Client: The target is a bacterial MmcQ/YjbR family DNA-binding protein: MARSSPLNEMRRICLALPEATETMTWGQPHFRVRGKIFAGFGDHGGTESIGFKLEREHADAAIQDPRFTRAPYVGQHGWISMDVKGVRDWGEVRALVLESYRLIAPKALWAVVQGKAPAGDKTPPRRKPRPRSGAARSRSRSGATRR

The starting minibinder is: QGKPYKEMTPKERIKASDKLMKSAEKLLKKYPNIESKKLKEKEEALVHAYVYFTPIYRGMKANGGKSSPEVDKAYDDFLKAFKEFVKQLKKENQ

Modelled complex:
């Protein structure tokens, strides 16, 4: 099984969120909700990074880890970058992206994520009744196929 | 300047964008601990517009100052957020 690229992992995480869209500006993808950026993926001379916003206190704690740095000029507002080479667990990235989305998205959309408000007919359908052979086959017939 | 961004030449767009970026960066660095709720709200809008514009600005410069409706709108939104922050700053520093 081929490893998914870091950008494809970011797409999978970000685009699963309500009303999230991707804009590609000059080869630099940005993930938006209602026109506001909540995450980005950059490549600076072969160095790939992920950007998002955290609560100020969390951002201050996070930069104690060398994988993270403050974004110039806006780092004091919780904008930080994570080196893609430092990603060991995309579940960690998902949690950080989710925090960024909570801070940026309208409260109504965050309520949908929490299951507190109807998304109209946009609520993801329930999962299949159960996996047939448990974890032996993780393939999906719909858009849940891993890449 | 008084010319709409979309009507600027590539060289004029680069110069205008450089100036706005530097001006915003100076203000964001100068005011790290805002207490006023109204000023905080204007600063957050400026921060968001700066974050939004930065990659667009970098790409626009790398492509010789070429623009598009997306670039034009991003600049205009950034300029607006900048002006509103400055206006609020002046009001509160009376």
């Amino acid at each position: 099984m081929a490893r998914s690229s870091p950008l494809n992992e970011m797409r999978r995480i970000c685009l699963a969120l309500p009303e999230a869209t991707e804009t590609m500006t000059w080869g630099q993808p940005h993930f938006r909700v209602r026109g506001k950026i909540f995450a980005g993926f950059g490549d600076h001379g072969g160095t790939e990074s992920i950007g998002f916003k955290l609560e100020r206190e969390h951002a201050d704690a996070a930069i104690q880890d060398p994988r993270f740095t403050r974004a110039p000029y806006v780092g004091q507002h919780g904008w930080i970058s994570m080196d893609v080479k430092g990603v060991r667990d995309w579940g960690e990235v998902r949690a950080l992206v989710l925090e960024s989305y909570r801070l940026i998205a309208p409260k109504a959309l965050w309520a949908v994520v929490q299951g507190k408000a109807p998304a109209g007919d946009k609520t993801p359908p329930r999962r299949k009744p159960r996996p047939r052979s448990g974890a032996a086959r993780s393939r999906s017939r719909s858009g849940a196929t891993r890449r | 300047q008084g010319k709409p961004y979309k009507e600027m030449t590539p060289k004029e767009r680069i110069k205008a964008s450089d100036k706005l970026m530097k001006s915003a960066e100076k203000l964001l660095k100068k005011y790290p601990n805002i207490e006023s709720k109204k000023l905080k709200e204007k600063e957050e809008a400026l921060v968001h517009a700066y974050v939004y514009f930065t990659p667009i600005y970098r790409g626009m410069k790398a492509n010789g100052g070429k623009s598009s409706p997306e670039v034009d709108k991003a600049y205009d939104d950034f300029l607006k957020a900048f002006k509103e922050f400055v206006k609020q700053l002046k009001k509160e520093n009376q």

Consultant: Every structure and effect I describe comes from computational prediction rather than measurement.

Client: Is S68T a gain-of-affinity substitution?

Consultant: No, it reduces predicted affinity. The binder's Ser68 sits in a loop without steady target contact, yet with threonine the binder cannot be placed reliably. The contacts don't explain why. The starting design remains the template, the best design so far.

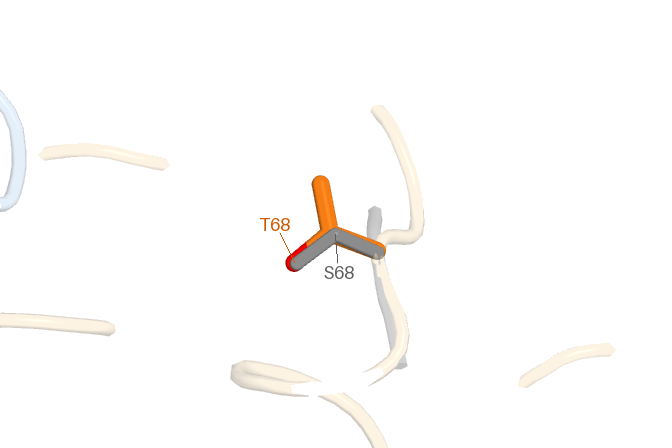
S68T is shown with the old side chain gray and the new one orange; target residues, otherwise blue, are too distant to appear. Throughout, dashed lines are the polar contacts of just the one model drawn; a bond that most other predictions lack is treated as absent in the text.

Client: How does binding shift, if at all, with I56L+R58N+M60Y?

Consultant: It shifts downward in the prediction. On binder helix 2, Ile56 rests against target Thr25, while Arg58 and Met60 graze target His44 and Trp26, respectively. The variant has no dependable pose, and the blame cannot be divided among its substitutions.

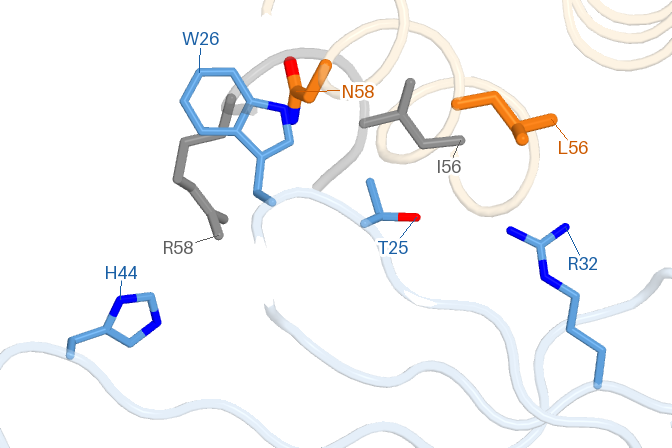
I56L and R58N are shown with target Thr25, Trp26, Arg32 and His44.

Client: Relative to the template, is E25V+P55V+R58Y a tighter or a looser binder?

Consultant: Looser, as modelled. Binder Glu25, on helix 1, lies against target Tyr73, and binder Pro55, on helix 2, against target His30. The valines may fit these rings poorly, or the new tyrosine may crowd the interface, but the complex is too uncertain to tell.

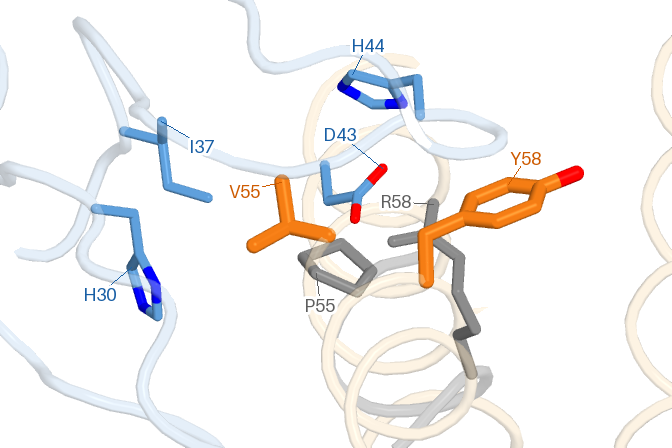
P55V and R58Y are shown with target His30, Ile37, Asp43 and His44.

Client: Does E25I+E43A gain affinity?

Consultant: No, predicted affinity falls sharply, and no clear pose emerges. The binder's Glu25 and Glu43 contact target Tyr73 and His77, respectively. Long polar side chains may suit those rings, though neither substitution is tested alone.

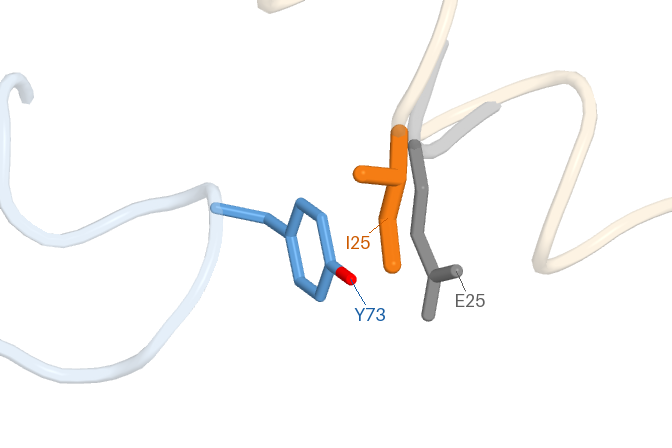
E25I is laid onto the template's pose beside target Tyr73.

Client: Which way, if any, does P55I move binding?

Consultant: Upward, by prediction, so this becomes the template. Proline meets target His30, whereas isoleucine reaches target Ile37, a hydrophobic pairing that may explain the gain. Binder Tyr52 picks up the contact with target His30, while binder Leu28 loses its backbone hydrogen bond to target Gln76.

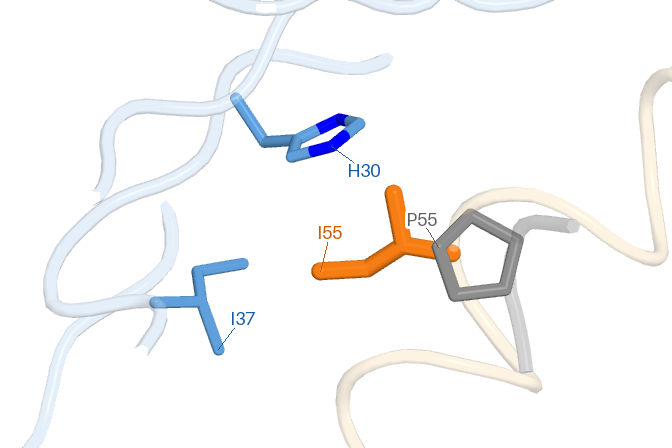
P55I is shown with target His30 and Ile37.

Client: Is H48I+I56Y+S68W tighter or looser than this template?

Consultant: Much looser in the prediction, with no trustworthy pose. His48, on binder helix 2, nestles against target Lys36, Ile37 and Trp79 and hydrogen-bonds to the Ile37 backbone. An isoleucine side chain cannot make that bond, and the added bulk near target Thr25 and Trp26 could also hurt.

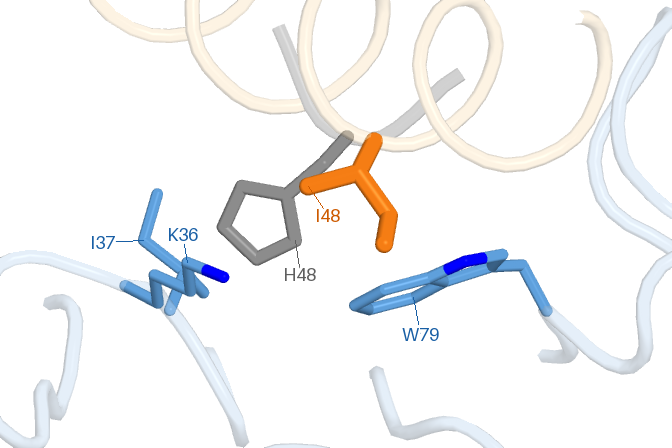
H48I is shown with target Lys36, Ile37 and Trp79.

Client: Is L28W+H48W a gain-of-affinity pair?

Consultant: No, it greatly reduces computed affinity and leaves the binder's placement unresolved. Binder Leu28 only brushes target Tyr73, Val74, Gln76 and His77, whereas binder His48 is closely engaged. Tryptophan may be too large at either position.

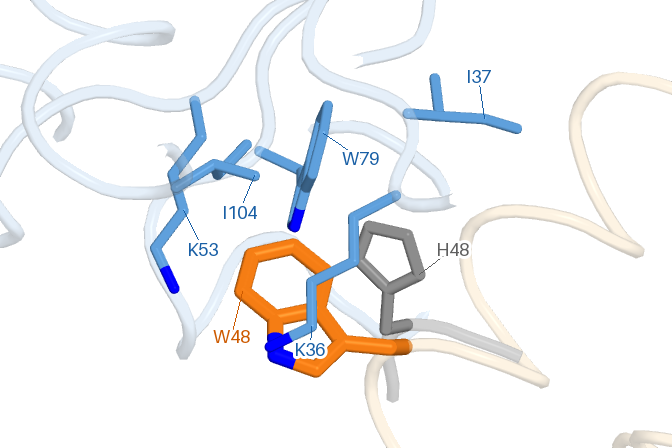
H48W is shown with target Lys36, Ile37, Lys53, Trp79 and Ile104.

Client: Can you tell me how binding responds to Y52V+I56E?

Consultant: Predicted binding rises, making this the template. Binder Tyr52 leans on target His30 and Arg32 and hydrogen-bonds to the arginine; valine touches target Ile37 instead. Glu56 trades isoleucine's contact with target Thr25 for a salt bridge to that arginine, and binder Ile55 moves from target Ile37 to Thr25. Reduced bulk and charge pairing may work together.

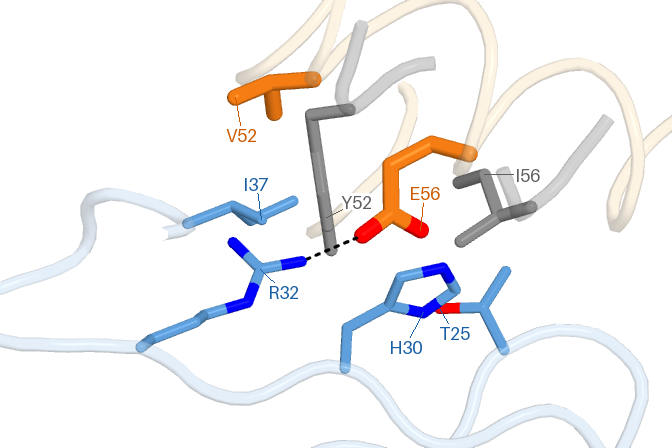
Y52V and I56E are shown with target Thr25, His30, Arg32 and Ile37.

Client: Does V52Y bind more tightly or more loosely than the template?

Consultant: Far more loosely, as computed. Tyrosine keeps valine's contact with target Ile37 and regains the hydrogen bond to target Arg32, so the contacts alone don't explain the drop. With binder Glu56 present, a smaller residue seems preferable, perhaps because the ring crowds the arginine.

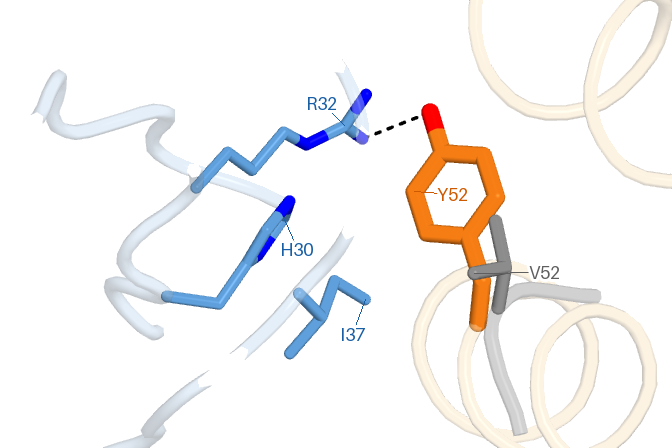
V52Y is shown with target His30, Arg32 and Ile37.

Client: Is I55P a gain-of-affinity substitution?

Consultant: Yes, predicted affinity improves greatly, and this becomes the template. Both residues lie against target Thr25 and His30. However, binder Glu56 exchanges its salt bridge for hydrogen bonding with target Trp26, partly through backbone, and binder Val71 also meets that tryptophan. This apparently outweighs binder His48 losing target Trp79 and binder Val51 losing target Val74. Since isoleucine wins in the starting design, the preference here probably depends on neighboring residues.

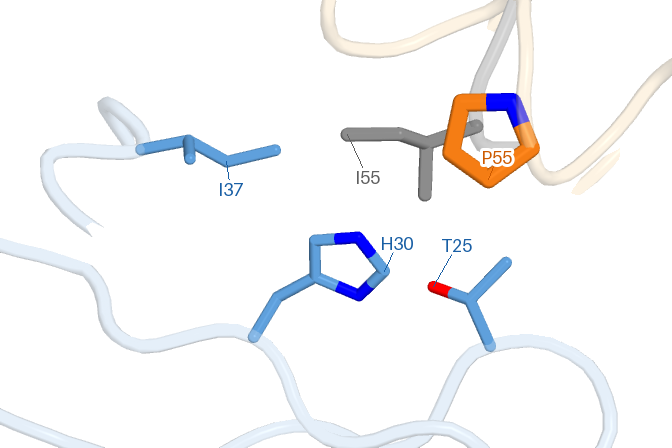
I55P is shown with target Thr25, His30 and Ile37.

Client: How does binding shift, if at all, with Y50L?

Consultant: Predicted binding stays about the same, so the template stands. On binder helix 2, leucine covers target Tyr73 and Val74 as tyrosine does, suggesting the ring is dispensable. The pose shifts: binder Met21 replaces Lys29 against target Tyr73, binder Leu28 meets target His77, and binder Glu43 hydrogen-bonds to that histidine.

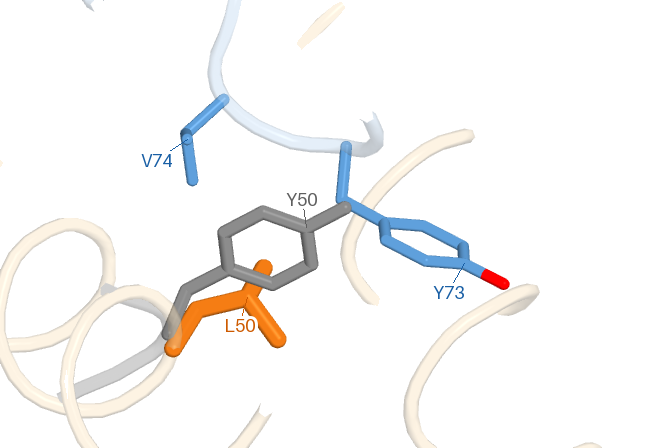
Y50L is shown with target Tyr73 and Val74, with the old binder laid onto the new pose.

Client: Is Y50A+L79A tighter or looser than the template?

Consultant: Looser, according to the prediction. The surrounding contacts rearrange as with leucine, but Ala50 only skims target Val74 and leaves Tyr73. Lost hydrophobic contact is a plausible cause, although trimming binder Leu79, which has no steady target contact, could destabilize helix 3.

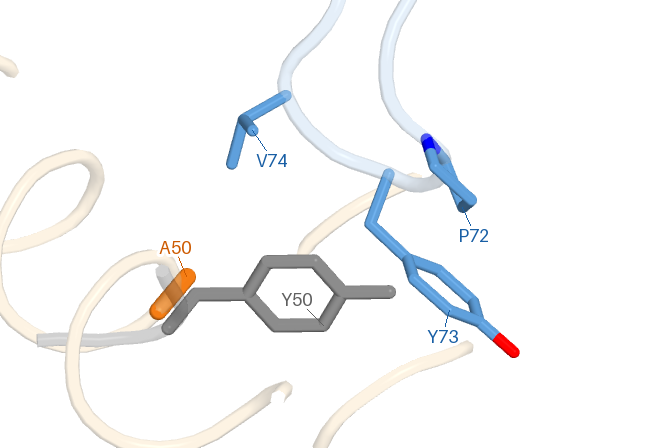
Y50A is shown with target Pro72, Tyr73 and Val74.

Client: Does H48F+Y50L+E56Q improve affinity?

Consultant: No, modelled affinity drops steeply, and the pose becomes uncertain. Phenylalanine cannot reproduce binder His48's hydrogen bond to the target Ile37 backbone, and glutamine neutralizes binder Glu56, which bonds to target Thr25 and Trp26. Y50L alone is neutral, so suspicion falls on the other two.

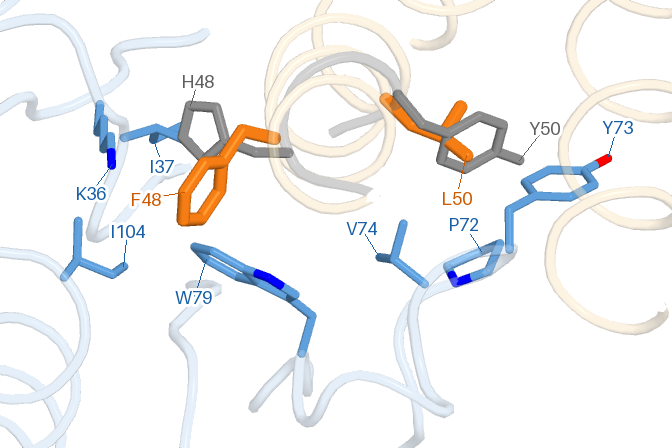
H48F and Y50L are shown with target Lys36, Ile37, Tyr73, Val74 and Trp79.

Client: What does T54I do to binding?

Consultant: It shifts far downward in the prediction. Neither side chain at this helix 2 position steadily touches the target. Binder Val71 loses target Trp26, while binder Pro32 gains a backbone hydrogen bond to target Arg56, so the harm seems indirect.

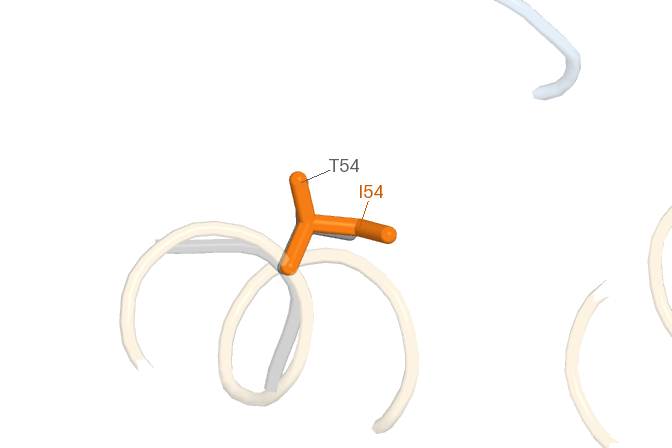
T54I is shown with no target residue near enough to draw.

Client: Relative to the template, is V52F tighter or looser?

Consultant: It is expected to be much looser. Valine fits against target Ile37, while phenylalanine yields no convincing pose. Together with V52Y, this suggests that aromatic rings are too bulky here.

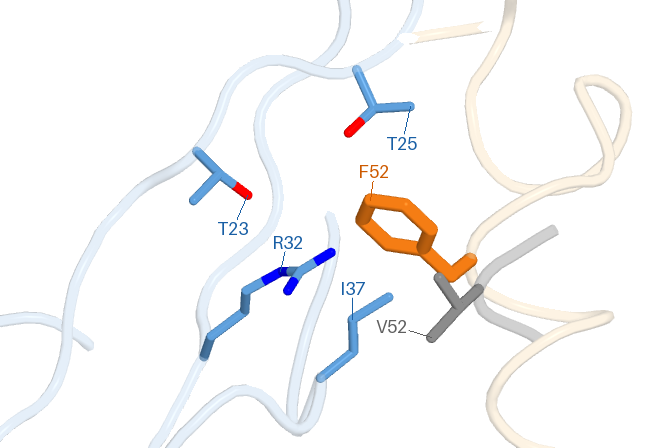
V52F is shown with target Thr23, Thr25, Arg32 and Ile37.

Client: Is L28F+Y50L+V52D a gain-of-affinity combination?

Consultant: Yes, predicted affinity improves, and all three are kept. Phe28 retains the template's backbone hydrogen bond to target Gln76 and adds packing against target Gln76 and His77. Leu50 still covers target Tyr73 and Val74, and Asp52 leaves target Ile37 for a salt bridge with target Arg32. Among other changes, binder Pro32 bonds to target Arg56, and binder Glu44 loses its salt bridge to target Lys53. The new ring and charge are plausible contributors, but neither is isolated.

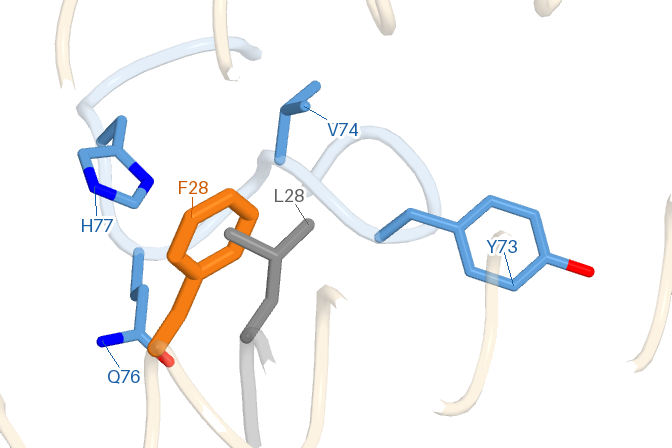
L28F is shown with target Tyr73, Val74, Gln76 and His77.

Client: Which design is best overall?

Consultant: That one, which carries L28F+Y50L+Y52D+I56E relative to the start and is predicted to bind far better, with a confidently modelled interface: QGKPYKEMTPKERIKASDKLMKSAEKLFKKYPNIESKKLKEKEEALVHALVDFTPEYRGMKANGGKSSPEVDKAYDDFLKAFKEFVKQLKKENQ

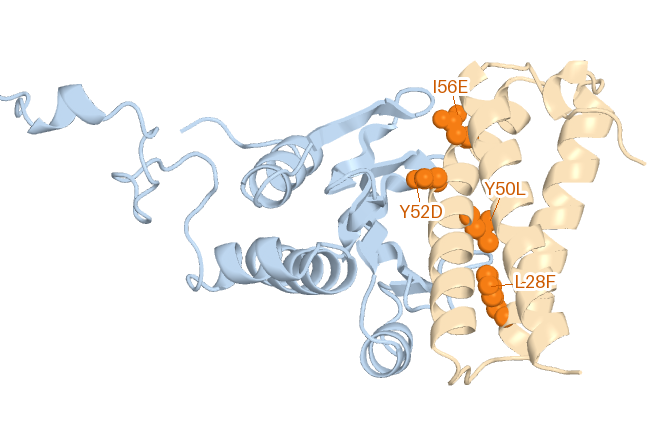
The final complex shows the target in pale blue and the binder in pale orange, with side chains that differ from the start as orange spheres.

Client: What does this target want from a binder?

Consultant: The predictions favor an interface carried by binder helix 2. Position 52 suits a compact residue, either valine against target Ile37 or aspartate paired with target Arg32. In that setting, they favor binder Pro55 against target Thr25 and His30, and binder Glu56 hydrogen-bonding to target Trp26. Binder position 50 takes leucine or tyrosine over target Tyr73 and Val74, beside hydrophobic Val51. The best design also sets Phe28 and Glu43 against target His77, and keeps His48 against target Lys36.

They disfavor aromatics at binder position 52 alongside Glu56, isoleucine at 54 and threonine at 68. Replacing binder His48 or Glu25, or shrinking position 50 to alanine, also looks risky, though that evidence comes only from combined substitutions.